# Nanobody edits against a Cystobacterineae c-type cytochrome

Target, a c-type cytochrome from Cystobacterineae (possibly one domain of it): MSRLLRWTAVLSCSAALALVGCGDDDDDGPGDGNEVACPPAGTALTEQNFGRPFLDAYCTRCHASTRTGAARNGAPPGLDWDQLAVVRANAARINEAAGAQADGSVNQEMPPNDPRPMDAERRNLAEWLACGAP

Starting nanobody, numbered sequentially along its chain: QVQLVESGGGLVQPGGSLRLSCAASGFTISNFWMTWVRQAPGKGPEWIADISRKGTTFRDDSTKGRFTISRDNAKNTLYLQMTSLKPEDTALYYCTAYGYDESLGLYRLYYRGPGTQVTVSS

Predicted structure:
């Protein structure tokens, strides 16, 4: 009977059926149910109040269209987080490197050096990205 | 000694297929974020695809559905399967590795191969 109570809570969080038509048709990727979903009510996080400050504090020192060659410190060409359209196109990749998972664990591969985001900022990043980086 | 060596390039007709390989020695590719990049003559480098340490793949939209990145950890080799090749795919293709140094606890290791030429022409 304790399994049903835990299932009920997990299933409530997974009620992403409100996101009909926006999921992957193929679950071969990170389909273990640990991806952060956009809450049904959406997010209060925006580019202005969170996304731009976060990306500029931690990411665009390497991931910027204004940086070339060695100034990118190994950031792949074209992965430029100073451009919101590029961020939106790479939401899953950014979250896997620097964001968080549904169980609240954080992904800490990026940035490679200080300053680094706090865990709470990484969870906000995951939510903002999951909601389409509004 | 750390080394990345690409192979499998060559001359191919439009609509053809190639499989590029990037064989790694001196390090274990599953500990690295592996990337394919191409550079056409007179153009800047262009990201194509990468694979995370966890094995999650990401692809550029312009080649999505035609190019597939994969790796074989037992062979320590990264692959790029290319199909439906077009003349605009003509470029030098090279792999990169961006890795976590366990002894230092930091992402600081970066390796790049010399590349393999792909030429698509009739």
């Amino acid at each position: 009977m304790s399994r049903l109570l835990r299932w009920t809570a997990v299933l409530s969080c997974s009620a992403a059926l409100a996101l009909v038509g926006c999921g992957d048709d193929d679950d071969d990727g990170p389909g273990d149910g640990n991806e952060v979903a956009c809450p049904p009510a959406g997010t209060a996080l925006t580019e202005q109040n969170f996304g731009r400050p976060f990306l500029d504090a931690y990411c665009t020192r390497c991931h910027a269209s204004t940086r070339t060659g060695a100034a990118r410190n190994g950031a792949p060409p074209g992965l430029d987080w100073d451009q919101l359209a590029v961020v939106r196109a790479n939401a899953a990749r950014i979250n896997e490197a620097a964001g968080a998972q549904a169980d609240g664990s954080v992904n800490q591969e990026m940035p490679p050096n200080d300053p680094r985001p706090m865990d709470a900022e990484r969870r906000n990043l995951a939510e903002w990205l999951a909601c389409g980086a509004p | 000694q750390v080394q990345l060596v690409e192979s499998g390039g060559g001359l191919v007709q439009p609509g053809g297929s190639l499989r590029l390989s990037c064989a790694a020695s001196g390090f274990t590719i599953s500990n690295f974020w592996m990337t394919w990049v191409r550079q056409a003559p007179g153009k800047g480098p262009e990201w194509i695809a990468d694979i995370s340490r966890k094995g999650t793949t990401f692809r550029d939209d312009s080649t999505k559905g035609r190019f597939t990145i994969s790796r074989d950890n037992a062979k320590n080799t990264l692959y790029l399967q290319m199909t439906s090749l077009k003349p605009e795919d003509t470029a030098l293709y090279y792999c990169t590795a961006y890795g976590y140094d366990e002894s230092l606890g930091l992402y600081r290791l970066y390796y790049r191969g010399p590349g393999t030429q792909v030429t698509v022409s009739s």

All structures and binding effects described here are predicted by computation, and none is measured.

## CDR2 and the target helix around Arg93 and Glu96

The first step, D50I+F58P+Y110L, is predicted to destabilize the complex. In the starting nanobody, CDR2 Asp50 forms a salt bridge with target Arg93, and Phe58 lies against Ala92, Arg93 and Glu96 of the target helix. CDR3 Tyr110 touches target Gly74. The variant cannot be placed reliably on the target, so its contacts are unknown. Losing both a complementary charge and an aromatic surface beside Arg93 is a plausible cause. The starting design remains the baseline.

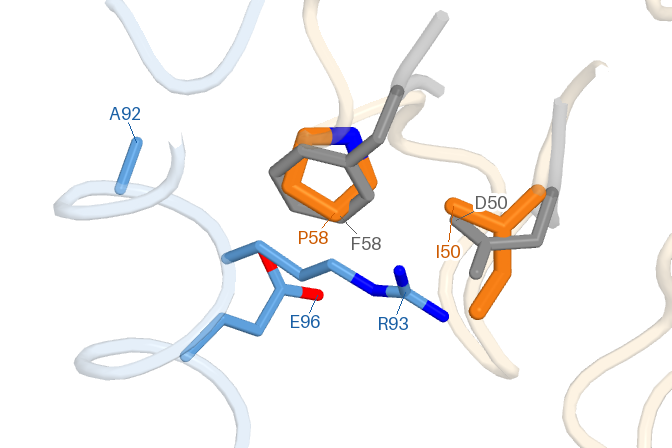
F58P and D50I are overlaid on the earlier pose near target Ala92, Arg93 and Glu96, with old side chains gray, new ones orange and target residues blue. These views use one predicted model apiece and draw its polar contacts as dashes; only those that persist from model to model count as bonds in the text.

S52R+R53I+Y98F is also predicted to destabilize the complex and is dropped. In the baseline, binder Ser52 hydrogen-bonds to target Glu96, binder Arg53 pairs with target Glu109, and CDR3 Tyr98 rests on target Met110. The edits replace a small hydrogen-bond donor with a long cation, remove the charge facing Glu109 and strip the tyrosine hydroxyl. No dependable pose emerges, and the separate effects remain unresolved.

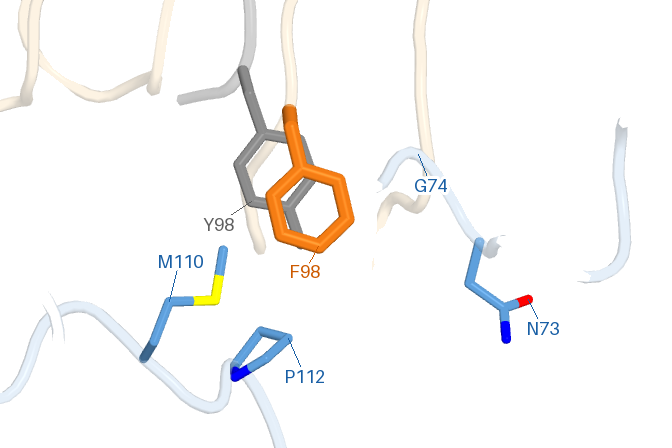
Y98F is shown with target Asn73, Gly74, Met110 and Pro112.

## CDR3, CDR1 and the target loops

With D50T+T56K+Y98P+Y107L, the prediction is again a less stable complex, and the baseline stands. The binder gives up the carboxylate facing target Arg93 and the Thr56 hydroxyl bonded to target Glu96. It also loses the rings of Tyr98, beside target Met110, and Tyr107, which hydrogen-bonds to target Glu109 and touches Pro112. The variant's placement is uncertain, and any of these losses could contribute.

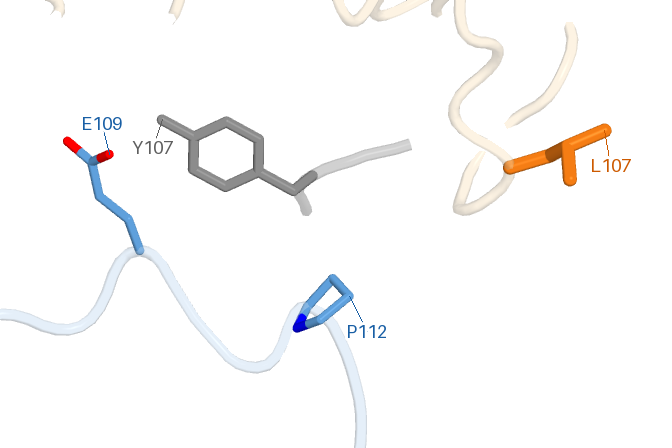
Y107L is overlaid on the earlier pose beside target Glu109 and Pro112.

Y98R alone is predicted to stabilize the complex and enters the baseline. Where the tyrosine lay against target Met110, the arginine donates a hydrogen bond to the backbone of target Asn73. New packing also appears between binder Arg53 and target Glu109, binder Leu106 and target Arg116, and binder Tyr107 and target Gln108. A long, flexible donor may suit this site because it can reach loop backbone, although the gain could also come from the adjustments elsewhere.

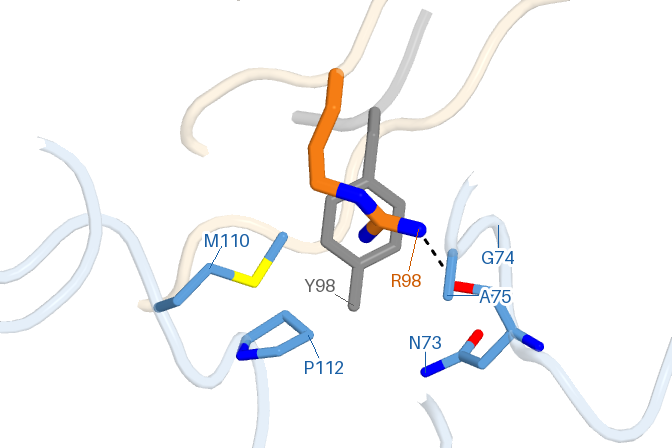
Y98R is shown among target Asn73, Gly74, Ala75, Met110 and Pro112.

W33D+I51Y+G55N+Y107W is predicted to destabilize the complex strongly relative to this new baseline and is discarded. CDR1 Trp33 spans target Arg93, Glu96, Ala97 and Glu109, while binder Tyr107 lies against target Gln108 and Glu109. Binder Ile51 and Gly55 have no persistent contact. The variant has no reliable pose, but aspartate at 33 would remove a broad surface and put negative charge near the target glutamates, which may explain part of the loss.

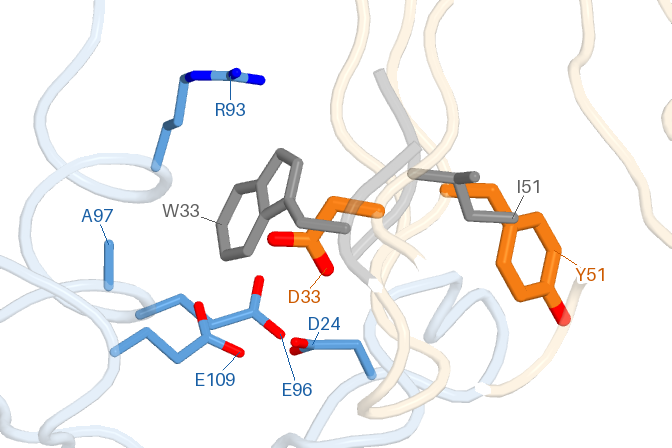
W33D and I51Y are shown with target Asp24, Arg93, Glu96, Ala97 and Glu109.

A large predicted destabilization also follows K54S+R98E+Y107F, which is not kept. In the baseline, CDR2 Lys54 hydrogen-bonds to target Gln101, a reach that serine may lack. Glutamate at 98 cannot replace arginine as a donor to the target Asn73 backbone, and phenylalanine at 107 removes a hydroxyl near target Gln108 and Glu109. These are candidate causes only, since the new binding geometry is unresolved.

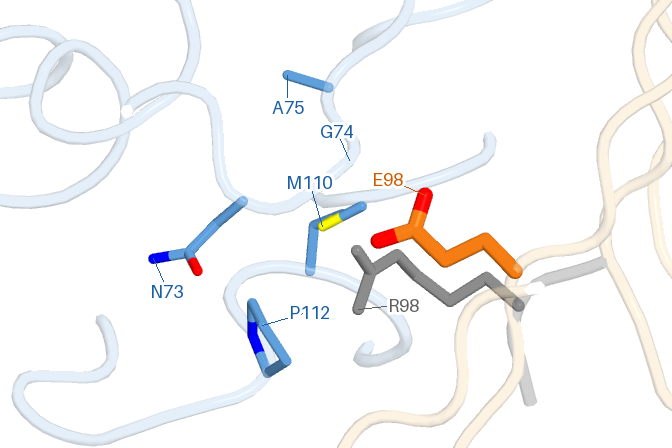
R98E is shown with target Asn73, Gly74, Ala75, Met110 and Pro112.

## The CDR2 face and target Arg93, Glu96 and Glu109

T56S is predicted to leave stability about unchanged, so the baseline keeps threonine. Serine preserves the hydrogen bond to target Glu96 but loses the packing against it, and the pose shifts. The threonine methyl group therefore appears dispensable in this setting.

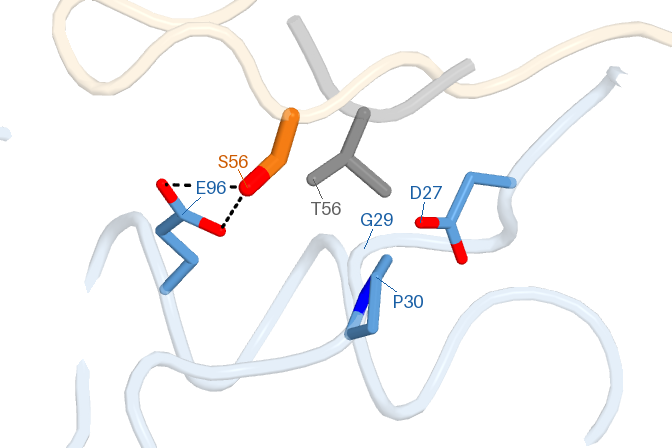
T56S is shown beside target Asp27, Gly29, Pro30 and Glu96.

W33V+D50Q+T56R+R108Y is predicted to destabilize the complex sharply and is set aside. The edits shrink the Trp33 surface covering the target helix, neutralize the partner of target Arg93 and put a bulky side chain beside target Glu96. They also replace CDR3 Arg108, which touches target Pro112 and hydrogen-bonds to Asn113. The variant has no trustworthy placement, and no single edit can be blamed.

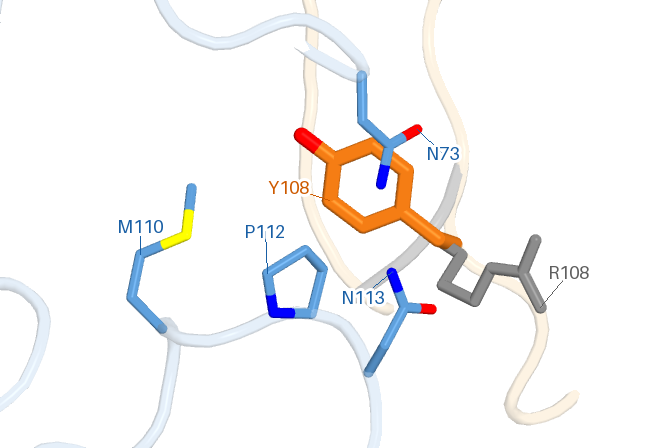
R108Y is overlaid on the earlier pose near target Asn73, Met110, Pro112 and Asn113.

D50F+I51Y+G55D likewise gives a much less stable predicted complex and is dropped. Of these binder positions, only Asp50 has a steady target contact, its salt bridge with Arg93. Losing that pairing is a likely contributor, though the other edits could disturb the shape of CDR2. The modelled pose is too uncertain to distinguish these explanations.

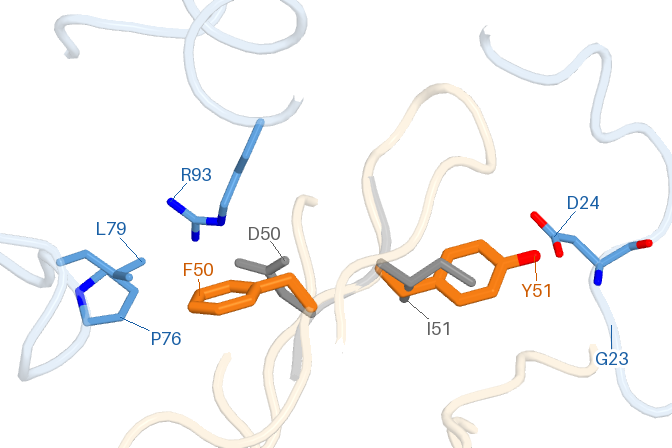
D50F and I51Y are overlaid on the earlier pose with target Gly23, Asp24, Pro76, Leu79 and Arg93.

R53L+K54R+Y100G is predicted to stabilize the complex, and all three edits join Y98R in the baseline. Binder Leu53 keeps the packing against target Glu109 but gives up the salt bridge, which binder Arg54 takes over. Whereas Lys54 bonded to target Gln101, Arg54 also pairs with target Glu96, hydrogen-bonds to its backbone and lies against target Asn107. Neither Tyr100 nor Gly100 in CDR3 holds a steady contact. The pose shifts, and binder Leu106 loses its packing against target Arg116. A guanidinium group linking the acidic residues of helix and loop is a plausible source of the gain, but K54R is not tested alone.

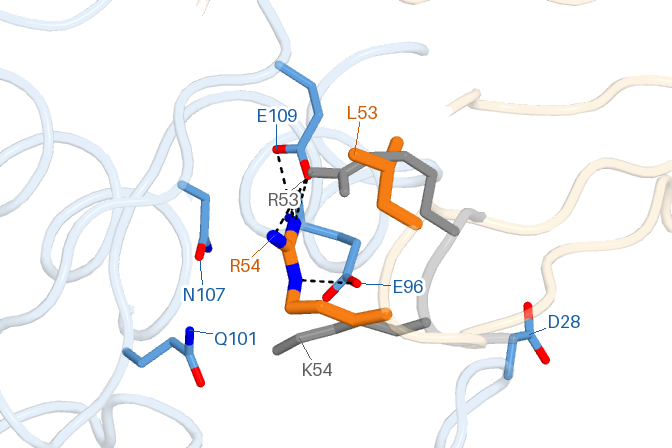
K54R and R53L are shown with target Asp28, Glu96, Gln101, Asn107 and Glu109.

The single edit S52R is predicted to destabilize the complex severely and is rejected. Binder Ser52 sits against target Glu96 and hydrogen-bonds to it, whereas the arginine variant finds no convincing pose. Although its charge complements glutamate, arginine probably needs more room than this site offers, and it may compete with nearby binder Arg54.

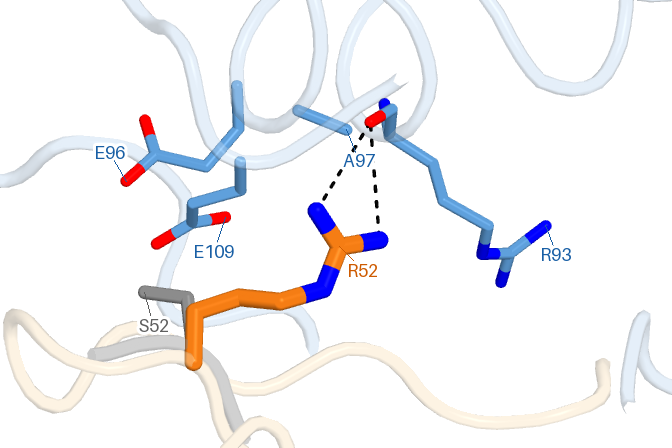
S52R is shown with target Arg93, Glu96, Ala97 and Glu109.

For R54P+T56E+R98K, the predicted destabilization is also large, and the baseline is retained. Proline removes the side chain linking target Glu96 and Glu109, while glutamate at 56 brings a like charge toward Glu96. Lysine at 98 keeps the positive charge but may not reproduce the bond to the target Asn73 backbone. No reliable pose is available, and the step does not show whether lysine alone would be tolerated.

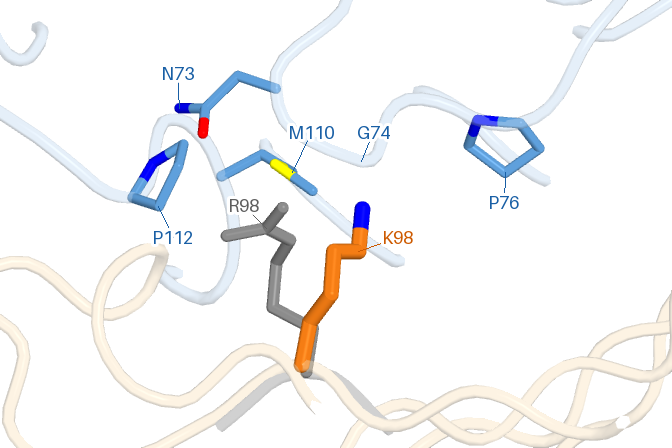
R98K is overlaid on the earlier pose near target Asn73, Gly74, Pro76, Met110 and Pro112.

T56N has essentially no predicted effect on stability and is not carried forward. Asparagine retains both the hydrogen bond and the packing with target Glu96, although a backbone hydrogen bond from binder Gly105 to target Arg116 disappears. Together with T56S, this suggests that position 56 accepts several small, neutral, polar side chains.

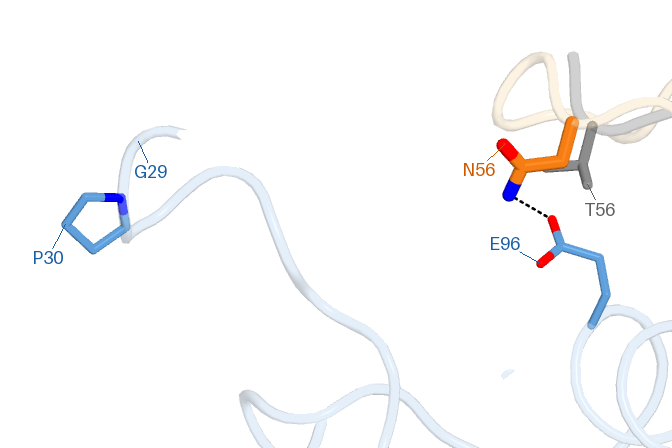
T56N is shown beside target Gly29, Pro30 and Glu96.

## Aromatic contacts and the interface rim

T28K+F58H+R98M+L106R is predicted to destabilize the complex strongly and is discarded. Histidine puts a smaller, more polar ring where binder Phe58 covers target Ala92, Arg93 and Glu96. Methionine cannot supply the side-chain hydrogen bond that binder Arg98 makes to target Asn73. CDR1 Thr28 has no lasting contact, and CDR3 Leu106 only grazes target Arg116, where a new arginine might be repelled. The variant's contacts cannot be established, so the cause stays open.

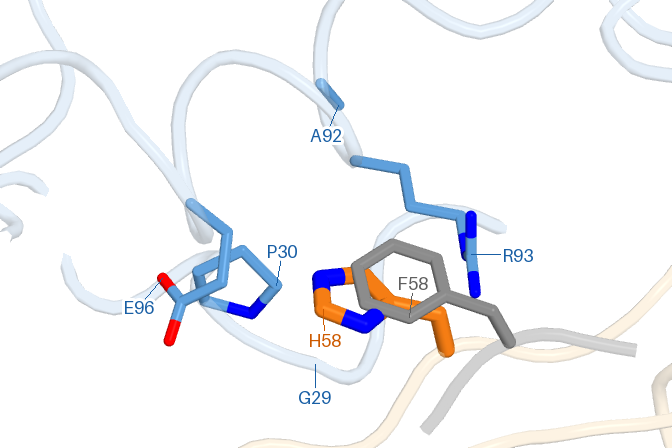
F58H is shown with target Gly29, Pro30, Ala92, Arg93 and Glu96.

W33H+D50Y+L106K+Y107V also produces a large predicted destabilization and is not kept. The edits reduce the binder's aromatic surface at 33, against target Glu96 and Ala97, and remove it at 107, against target Gln108, Glu109 and Pro112. They also eliminate the salt bridge to target Arg93 and add a cation near target Arg116. Poorer packing and charge matching could both matter, though no credible pose confirms this.

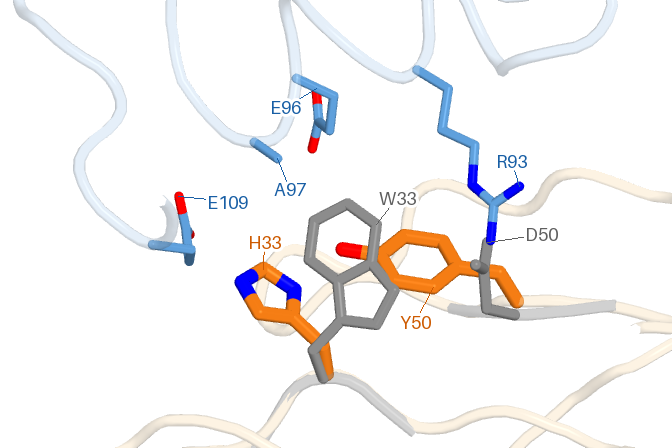
W33H and D50Y are overlaid on the earlier pose with target Arg93, Glu96, Ala97 and Glu109.

N31D+T56S+T57S+R108G is predicted to stabilize the complex greatly and becomes the baseline. The pose shifts, and binder Ser56 now hydrogen-bonds to the backbone of target Gly29 instead of to Glu96, while touching Pro30 and Glu96. Binder Thr57 only brushed the target loop around Gly29, but Ser57 forms a backbone-to-backbone hydrogen bond with that glycine. CDR1 position 31 has no steady contact before or after. Binder Arg108 was by now only marginally engaged with target Pro112 and Asn113, and Gly108 just skims Pro112.

Elsewhere, binder Glu102 gains a salt bridge with target Arg116 and a backbone hydrogen bond to target Gln108, and binder Arg54 gains packing against target Gln101. Binder Gly105 loses its bond to target Arg116, and binder Tyr107 leaves target Gln108 and Glu109. The smaller side chains may let the nanobody settle into a better fit. T56S alone was neutral on an earlier baseline, so the credit belongs to the combination.

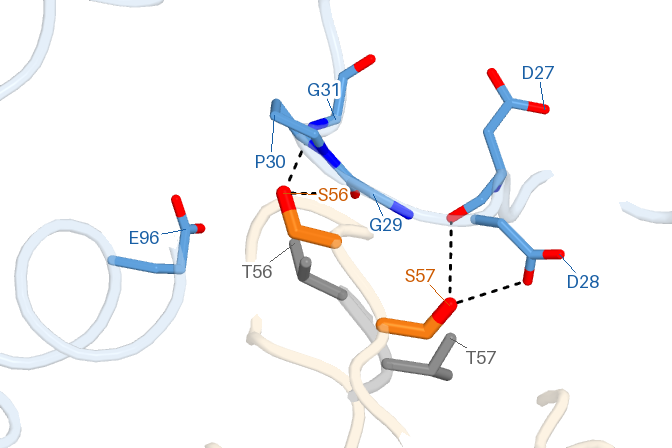
T56S and T57S are shown with target Asp27, Asp28, Gly29, Pro30, Gly31 and Glu96.

## The whole interface

The best design carries N31D+R53L+K54R+T56S+T57S+Y98R+Y100G+R108G. It is predicted to form a far more stable complex than the starting nanobody, with moderate confidence in the modelled interface.

Its sequence is: QVQLVESGGGLVQPGGSLRLSCAASGFTISDFWMTWVRQAPGKGPEWIADISLRGSSFRDDSTKGRFTISRDNAKNTLYLQMTSLKPEDTALYYCTARGGDESLGLYGLYYRGPGTQVTVSS

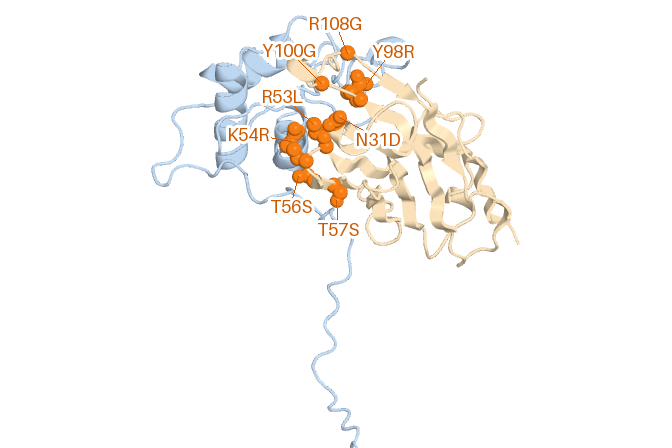
The whole final complex is shown with the target pale blue, the binder pale orange and the side chains that differ from the start as orange spheres.

The predictions favor a binder that matches the charges of target Arg93, Glu96 and Glu109 and surrounds them with aromatic surface. On the binder, this means aspartate at 50 for Arg93, a small hydrogen-bonding serine at 52 for Glu96, and arginine at 54 between the glutamates. With that arginine present, leucine at 53 can simply lie against Glu109. Binder Trp33, Phe58 and the unedited framework Trp47 cover the target helix.

Around this core, the predictions favor small polar residues at binder positions 56 and 57 beside the target Gly29 loop, where binder Arg59 also pairs with target Asp28. In CDR3, arginine is preferred to tyrosine at 98, although in the final pose it rests on target Met110 without the earlier Asn73 bond. Binder Glu102 complements target Arg116, and binder Tyr107 hydrogen-bonds to the backbone of target Pro111 and Asn113.

The clearest edit to avoid is arginine at 52, which shows that a complementary charge is not enough. Every variant that replaces Trp33, Asp50, Phe58 or Tyr107, or puts a charge at 56, is also predicted to be less stable. Those edits always occur alongside others, so the predictions favor avoiding them without establishing the cost of each.